# Designing a minibinder for holo-[acyl-carrier-protein] synthase

The target is holo-[acyl-carrier-protein] synthase from Paenibacillaceae.

Target sequence: MEIKIGIDLAFVAKIKKLAESSPEFLEEVFTETERSYCLGKKRCFEHLAARFAAKEAFFKAIGTGIGGGIGWKEIEVRNHFRTGRPYLNLAGKAEEMLASRQIVSVDLSLSHTEELAIAQVALLLE

Starting binder: SLVELLRSMSGPEARRFDALAELLLDDDYNEADVIRYILDRARQFDTPDARRIIAALEAYARQ

Computed backbone of the complex, before any changes:
């Protein structure tokens, strides 16, 4: 068994600037579920930055970056209904890659301050 | 630069991709991968704005 890890930092101010100047950026990167969840929060740009960092951490963990044909919205952060714990919901080519790479588990951890968001993705491979 | 090219263009798809390109290039993505992503995405839109972006990026990439 093998573990692959990706980690990413995102500056909240950078995400805030882009989100405020470009609604199209938000639509390109974040699913409706992610936008609805994050934009309802007091610290919405910290939550958006954390989601962006999560997608980047996933790209780093699998090693393809954006060049592997996986879209940003195929890597979706959701929250468990009862606990609020974040997890990755994968679709499309991202989901297909789990099978083709024999990835048996995907885990996510997020944290943020007013200035920085951090995400770590761990993949367990057979 | 790729970001300057996209910013010189009008329309919603140019705004979509100039912000993303700026962010990705700041995160050390290579320009060729960013261009390929944008081309692939723009080809999914069937709009005059997307066609202008495709033409501009294909010309830019030849340089």
């Amino acid at each position: 068994m093998e573990i692959k890890i990706g980690i990413d930092l995102a500056f909240v101010a950078k995400i805030k600037k882009l989100a405020e100047s470009s609604p199209e950026f938000l639509e390109e990167v974040f699913t409706e579920t992610e936008r609805s969840y994050c934009l309802g929060k007091k610290r919405c740009f910290e939550h958006l930055a954390a989601r962006f960092a999560a997608k980047e951490a996933f790209f780093k963990a699998i090693g393809t970056g954006i060049g592997g044909g996986i879209g940003w919205k195929e890597i979706e952060v959701r929250n468990h209904f009862r606990t609020g714990r974040p997890y990755l919901n994968l679709a499309g080519k991202a989901e297909e890659m789990l099978a083709s790479r024999q990835i048996v588990s995907v885990d996510l951890s997020l944290s943020h301050t007013e200035e920085l968001a951090i995400a770590q993705v761990a993949l367990l491979l057979e | 630069s790729l970001v300057e090219l996209l910013r010189s263009m009008s329309g919603p798809e140019a705004r979509r991709f100039d912000a993303l390109a700026e962010l990705l290039l700041d995160d050390d993505y290579n320009e060729a991968d960013v261009i390929r992503y944008i081309l692939d995405r723009a080809r999914q839109f069937d709009t005059p704005d997307a066609r202008r972006i495709i033409a501009a990026l294909e010309a830019y990439a030849r340089q």

Every structure and binding outcome here is computed rather than measured.

## Step 1: Asp27 to His

Binder Asp27, in helix 2, sits near the like-charged target Glu56. Is the His variant predicted to bind more tightly or more loosely than the starting design?

More tightly, and it becomes the current lead. His27 hydrogen-bonds to target Asp8 and the Leu9 backbone, and packs against Phe52 and Glu56. It probably relieves repulsion while giving this acidic patch a hydrogen-bond donor.

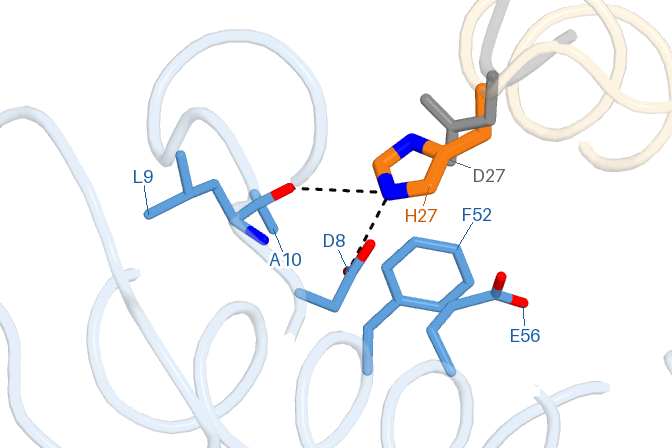
Asp27 to His beside target Asp8, Leu9, Ala10, Phe52 and Glu56, with the old side chain gray, the new one orange and target residues blue. Here and below, any dashes link polar atoms that lie close in one sampled model; the description keeps to bonds found in a majority of the models.

## Step 2: Arg16 to Asn

Binder Arg16, in helix 2, forms salt bridges with target Glu27 and Glu28 and hydrogen-bonds to the Glu24 backbone. Is Asn deleterious to predicted binding?

Yes, severely. The variant has no reliable modelled placement on the target. Short, neutral Asn presumably lacks the reach and charge these glutamates call for.

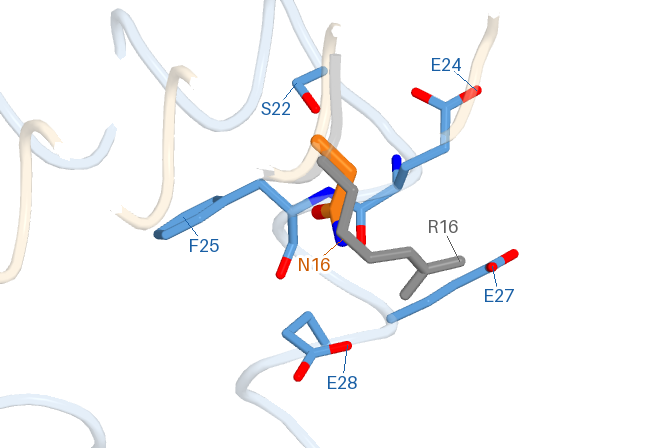
Arg16 to Asn, overlaid on the earlier pose, near target Glu24, Glu27 and Glu28.

## Step 3: Arg41 to His

Binder Arg41, in helix 3, makes a salt bridge with target Glu28. Does His improve predicted binding, or is it a liability?

It is a major liability, leaving no dependable model of the complex. Shorter and mostly uncharged, His is unlikely to sustain the bridge.

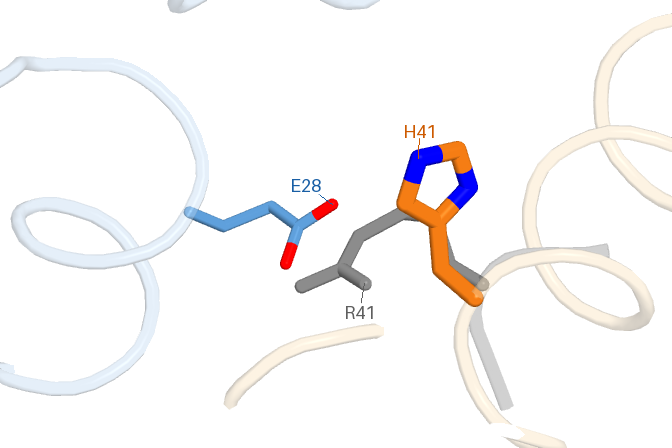
Arg41 to His beside target Glu28.

## Step 4: Asp28 to Gly

Binder Asp28 lies in a loop and has no lasting target contact. Does Gly raise, lower or preserve predicted binding?

It raises it, and Gly28 joins the current lead. Gly makes no lasting contact either, so contacts do not explain the gain. It may ease the turn or help by removing negative charge.

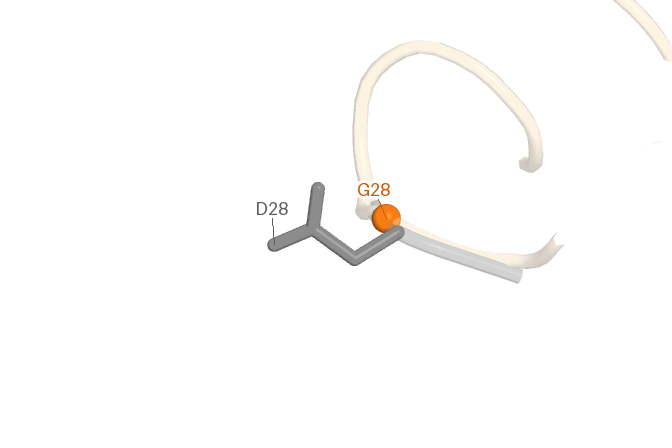
Asp28 to Gly, with no target residue close enough to draw.

## Step 5: Pro12 to Asp, Glu22 to Trp and His27 to Tyr

In binder helix 2, Pro12 rests on target Glu24, Glu22 pairs with target Lys14 and Lys17, and His27 hydrogen-bonds to target Asp8. How does this variant's predicted affinity compare with the current lead's?

It falls far short. Asp12 brings negative charge near target Glu24, and Trp22 trades the salt bridges for packing on Leu18, while Tyr27 keeps the Asp8 bond. Poorer charge matching is a plausible cause, but no change is isolated.

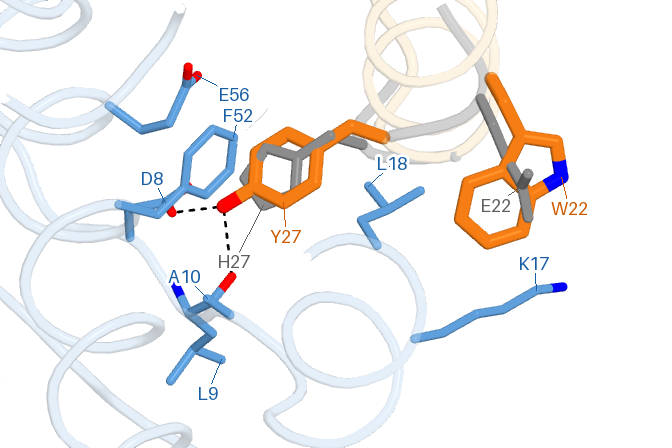
His27 to Tyr and Glu22 to Trp, near target Asp8, Lys17, Leu18, Phe52 and Glu56.

## Step 6: Leu23 to Pro

Binder Leu23, in helix 2, nestles against target Ile15, Leu18, Phe25 and Phe52. Is the Pro variant a tighter or looser predicted binder?

Much looser. Of that hydrophobic cluster, Pro23 reaches only Leu18. Lacking a backbone NH, it probably also distorts the helix.

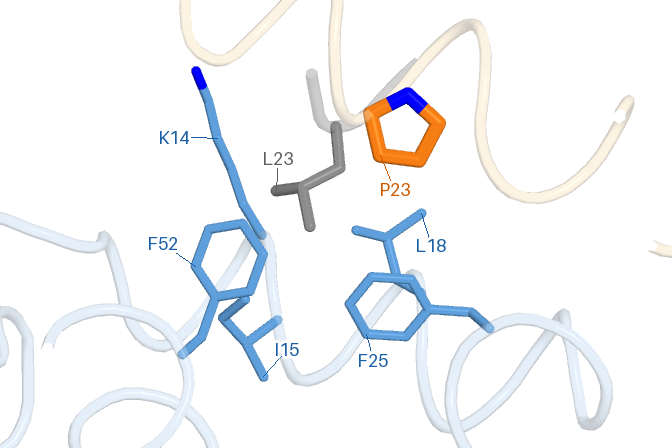
Leu23 to Pro near target Ile15, Leu18, Phe25 and Phe52.

## Step 7: Phe17 to Gly, Leu20 to Lys and Tyr37 to Phe

In binder helix 2, Phe17 grazes target Glu28, and Leu20 brushes target Phe25, Glu28, Val29 and Trp72. Binder Tyr37, in helix 3, hydrogen-bonds to target Glu28 and Trp72 and packs on Ile66. Are these changes deleterious to predicted binding?

Yes, strongly, and no trustworthy pose emerges. Gly may loosen the helix, Lys brings charge to a largely hydrophobic spot, and Phe lacks the hydrogen-bonding hydroxyl. Any could contribute.

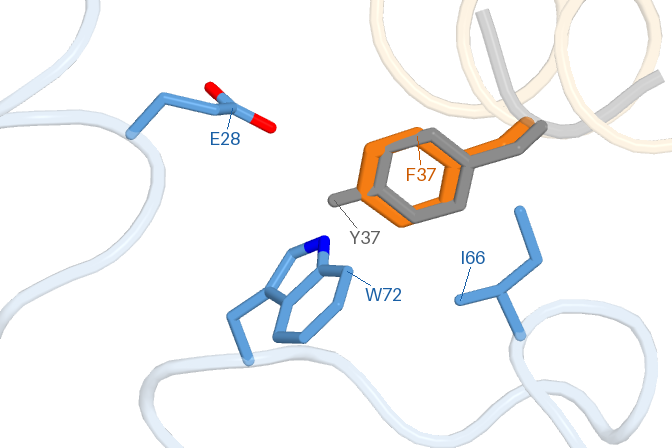
Tyr37 to Phe, overlaid on the earlier pose, near target Glu28, Ile66 and Trp72.

## Step 8: Tyr29 to Asn

Binder Tyr29, in a loop, hydrogen-bonds to target Glu56 and packs against Glu56 and Ile66. Is Asn a predicted improvement or a liability?

A liability. Asn29 keeps the hydrogen bond and the Ile66 contact but stops packing on Glu56. Binder Glu22 also loses its bridge to target Lys17, so the cost may arise from shifts elsewhere.

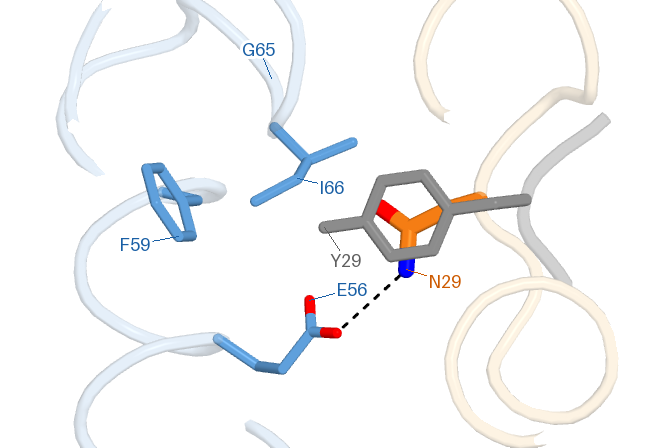
Tyr29 to Asn near target Glu56, Phe59, Gly65 and Ile66.

## Step 9: Arg41 to Glu

This change reverses the charge of binder Arg41, the salt-bridge partner of target Glu28. Does predicted binding rise, fall or hold?

It falls sharply, and the binder cannot be placed with confidence. Glu would face another carboxylate. Together with the His result, this suggests the position needs a long, positive side chain.

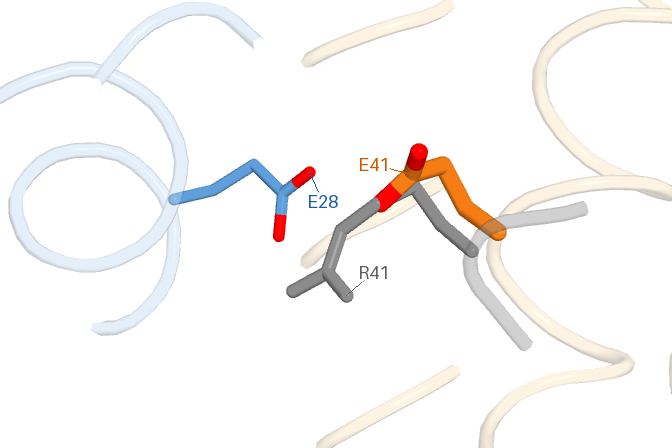
Arg41 to Glu beside target Glu28.

## Step 10: Glu22 to Asp

Binder Glu22 bridges to target Lys14 and Lys17. How does the Asp variant compare with the current lead in predicted affinity?

It matches it closely, and Glu22 stays. The shorter Asp22 pairs only with Lys14, which suggests that keeping the charge matters more than reaching both lysines.

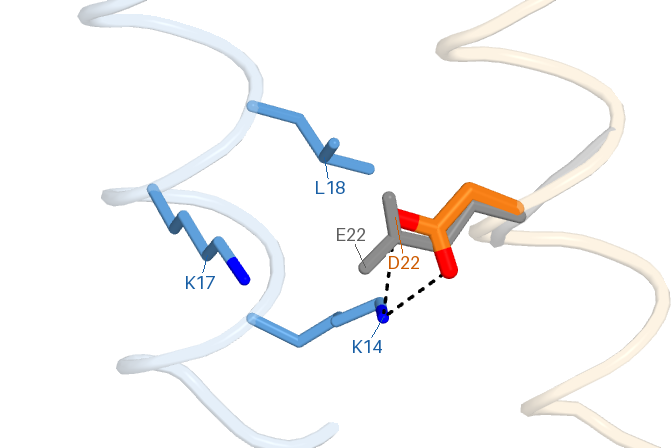
Glu22 to Asp near target Lys14, Lys17 and Leu18.

## Step 11: Tyr29 to Asp

Binder Tyr29 hydrogen-bonds to target Glu56 and leans on Ile66. Is the Asp variant predicted to be tighter or looser?

Neither; it is about level, and Tyr29 stays. Asp29 keeps the Ile66 contact but sits near the like-charged Glu56. The contacts do not explain why it fares better than Asn, though the ring appears not to be essential.

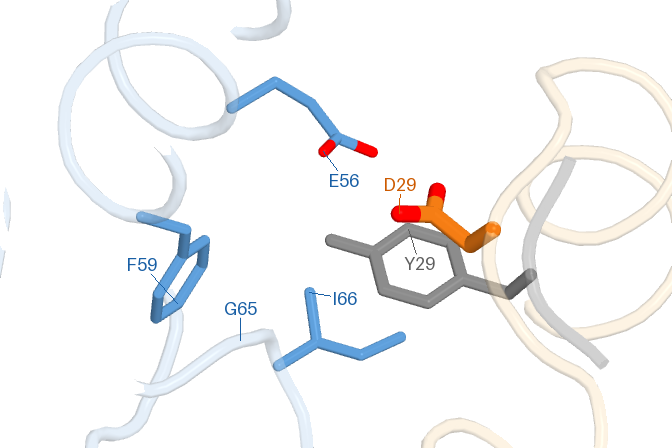
Tyr29 to Asp near target Glu56, Phe59, Gly65 and Ile66.

## Step 12: Ala19 to Leu

Binder Ala19, in helix 2, fits against target Leu18 and Phe25. Is Leu deleterious to predicted binding?

Yes, greatly. Leu19 adds contacts with target Ser21 and Ser22, but binder Arg15 loses its hold on target Ser22 and Glu24. The bulkier side chain probably wedges the helix away.

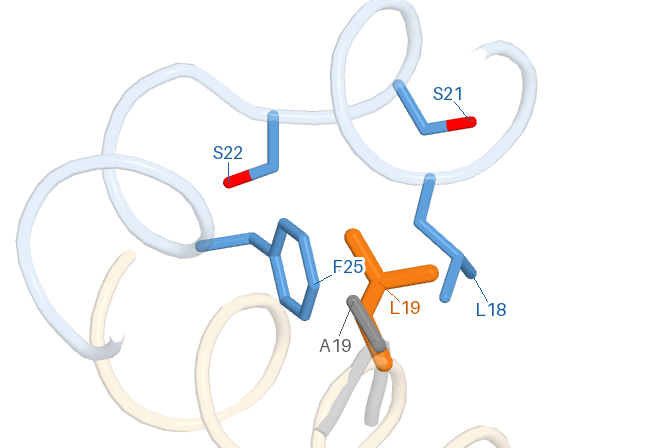
Ala19 to Leu near target Leu18, Ser21, Ser22 and Phe25.

## Step 13: Arg16 to Thr and Leu23 to Val

Binder Arg16 engages target Glu24, Glu27 and Glu28, while binder Leu23 fills the hydrophobic cluster around target Phe25. Do these changes improve predicted binding, or are they a liability?

They are a large liability. Thr16 merely packs on Glu28, and Val23 keeps Leu18 and Phe52 but loses Ile15 and Phe25. Both are shorter and beta-branched, a poorer fit for helices, and their effects cannot be separated.

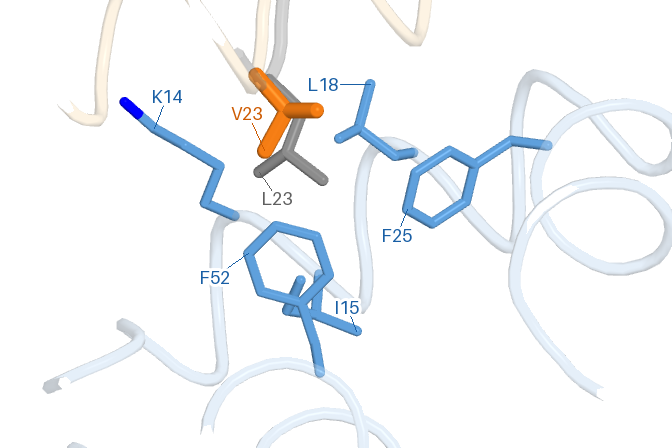
Leu23 to Val near target Ile15, Leu18, Phe25 and Phe52.

## Step 14: Phe45 to Gln

Binder Phe45, in a loop, only skims target Glu28. Does Gln raise, lower or preserve predicted binding?

It lowers it substantially. Gln45 has no stable target contact, and binder Arg16 loses its bridge to target Glu27. Phe45's own contact seems too faint to explain this; the ring may support the binder's fold.

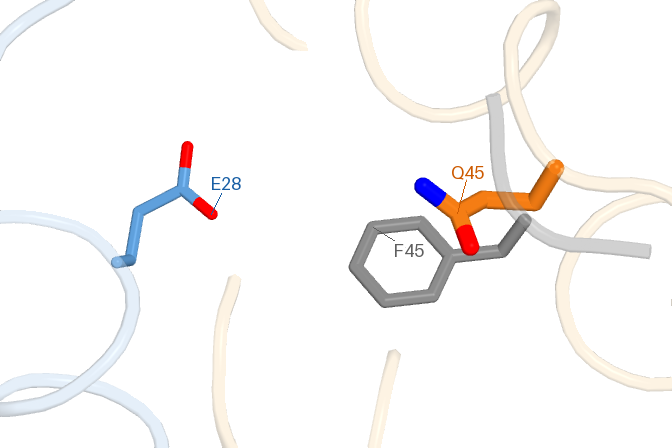
Phe45 to Gln near target Glu28.

## Step 15: His27 to Asn and Arg41 to Tyr

Binder His27 hydrogen-bonds to target Asp8 and packs on Ala10, Phe52 and Glu56, while binder Arg41 pairs with target Glu28. How does the variant's predicted affinity compare with the current lead's?

It falls far below, with no convincing bound arrangement. Given the earlier replacements, losing Arg41 could suffice, so Asn27 cannot be judged separately.

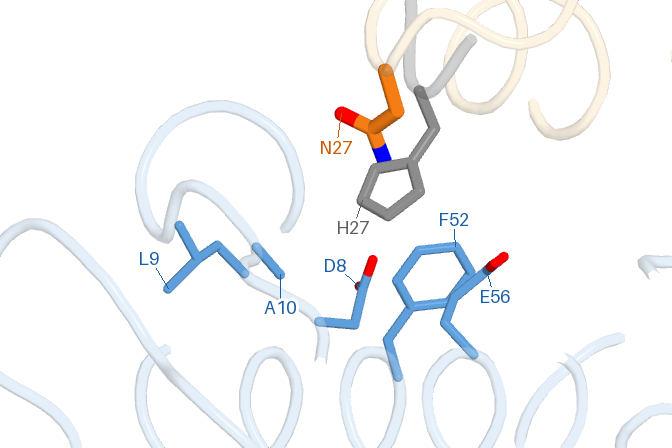
His27 to Asn near target Asp8, Leu9, Ala10, Phe52 and Glu56.

## Step 16: Asp18 to His and Leu20 to Ile

In binder helix 2, Asp18 has no regular target contact, and Leu20 lightly touches target Phe25, Glu28, Val29 and Trp72. Is this variant a tighter or looser predicted binder?

Tighter, and both changes enter the current lead. Ile20 packs against target Phe25 and Glu28, while His18 remains without a regular partner. A snugger fit or reduced negative charge could be responsible, but neither change is tested alone.

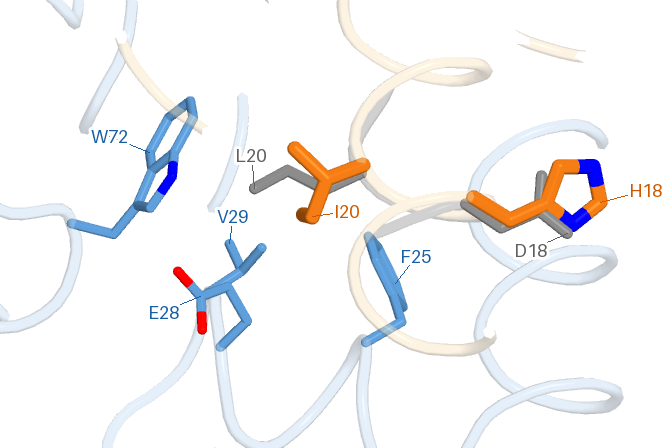
Leu20 to Ile and Asp18 to His, with target Phe25, Glu28, Val29 and Trp72.

## Step 17: Phe17 to Trp

Binder Phe17 makes only glancing contact with target Glu28. Is Trp deleterious to predicted binding?

Yes. Trp17 packs on Glu28, but binder Arg41 stops doing so. The larger ring may crowd that important arginine.

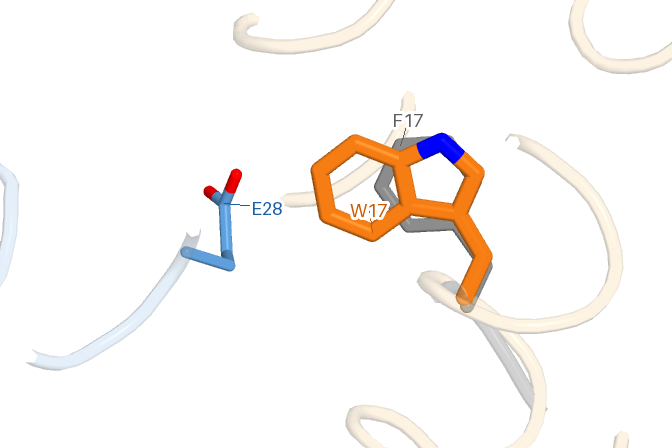
Phe17 to Trp beside target Glu28.

## Step 18: Met9 to Gln, Leu24 to Ala and Arg52 to Ala

Binder Leu24, in helix 2, packs on target Trp72. Binder Met9, in a loop, and Arg52, in helix 4, have no persistent target contacts. Are these changes a predicted improvement or a liability?

An improvement, and all are kept. Ala24 just brushes target Ile66 and Trp72, and Gln9 and Ala52 remain without persistent contacts. Binder Tyr29 gains packing on target Gly65, and binder Arg36 a hydrogen bond to the target Gly67 backbone. Less bulk may let the binder settle against that loop, though no single change can be credited.

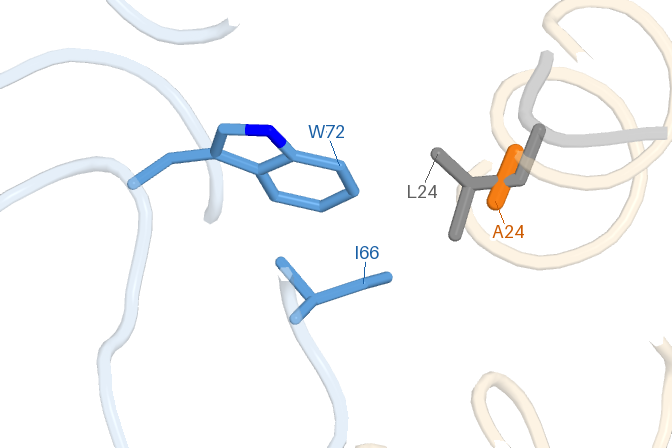
Leu24 to Ala near target Ile66 and Trp72.

## What this target wants

The best design carries the changes from steps 1, 4, 16 and 18. Its modelled interface is confident, and it is predicted to bind far better than the starting design.

Final binder: SLVELLRSQSGPEARRFHAIAELALDHGYNEADVIRYILDRARQFDTPDARAIIAALEAYARQ

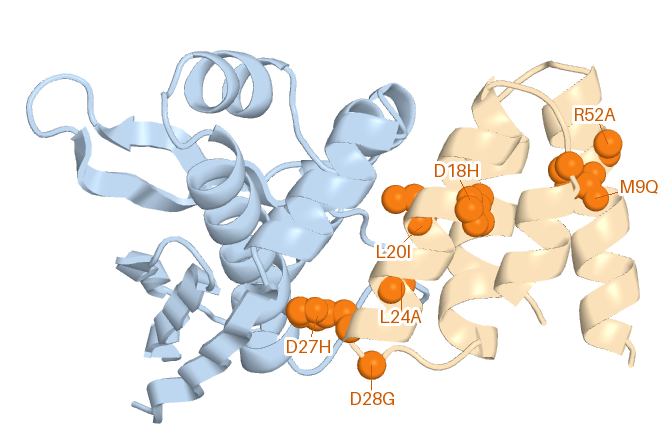
The final complex, with the target pale blue, the binder pale orange and side chains that differ from the start as orange spheres.

The predictions favor long, positive side chains facing the target's acidic stretch: binder Arg16 against Glu27 and Glu28, and binder Arg41 against Glu28. Binder Tyr37 also hydrogen-bonds to target Glu28, though it is never changed alone. Near target Asp8 and Glu56, they favor His over Asp at binder position 27, while Glu or Asp at binder position 22 suits target Lys14.

For the hydrophobic surface around target Leu18, Phe25 and Phe52, they favor Leu at binder position 23 and a small Ala at 19. The best design also has binder Ile20 and Ala24 near target Trp72, and Gly28 in its loop.

The predictions argue against replacing either key arginine, putting proline at binder position 23, enlarging positions 17 or 19, and losing Phe45, however faint its target contact.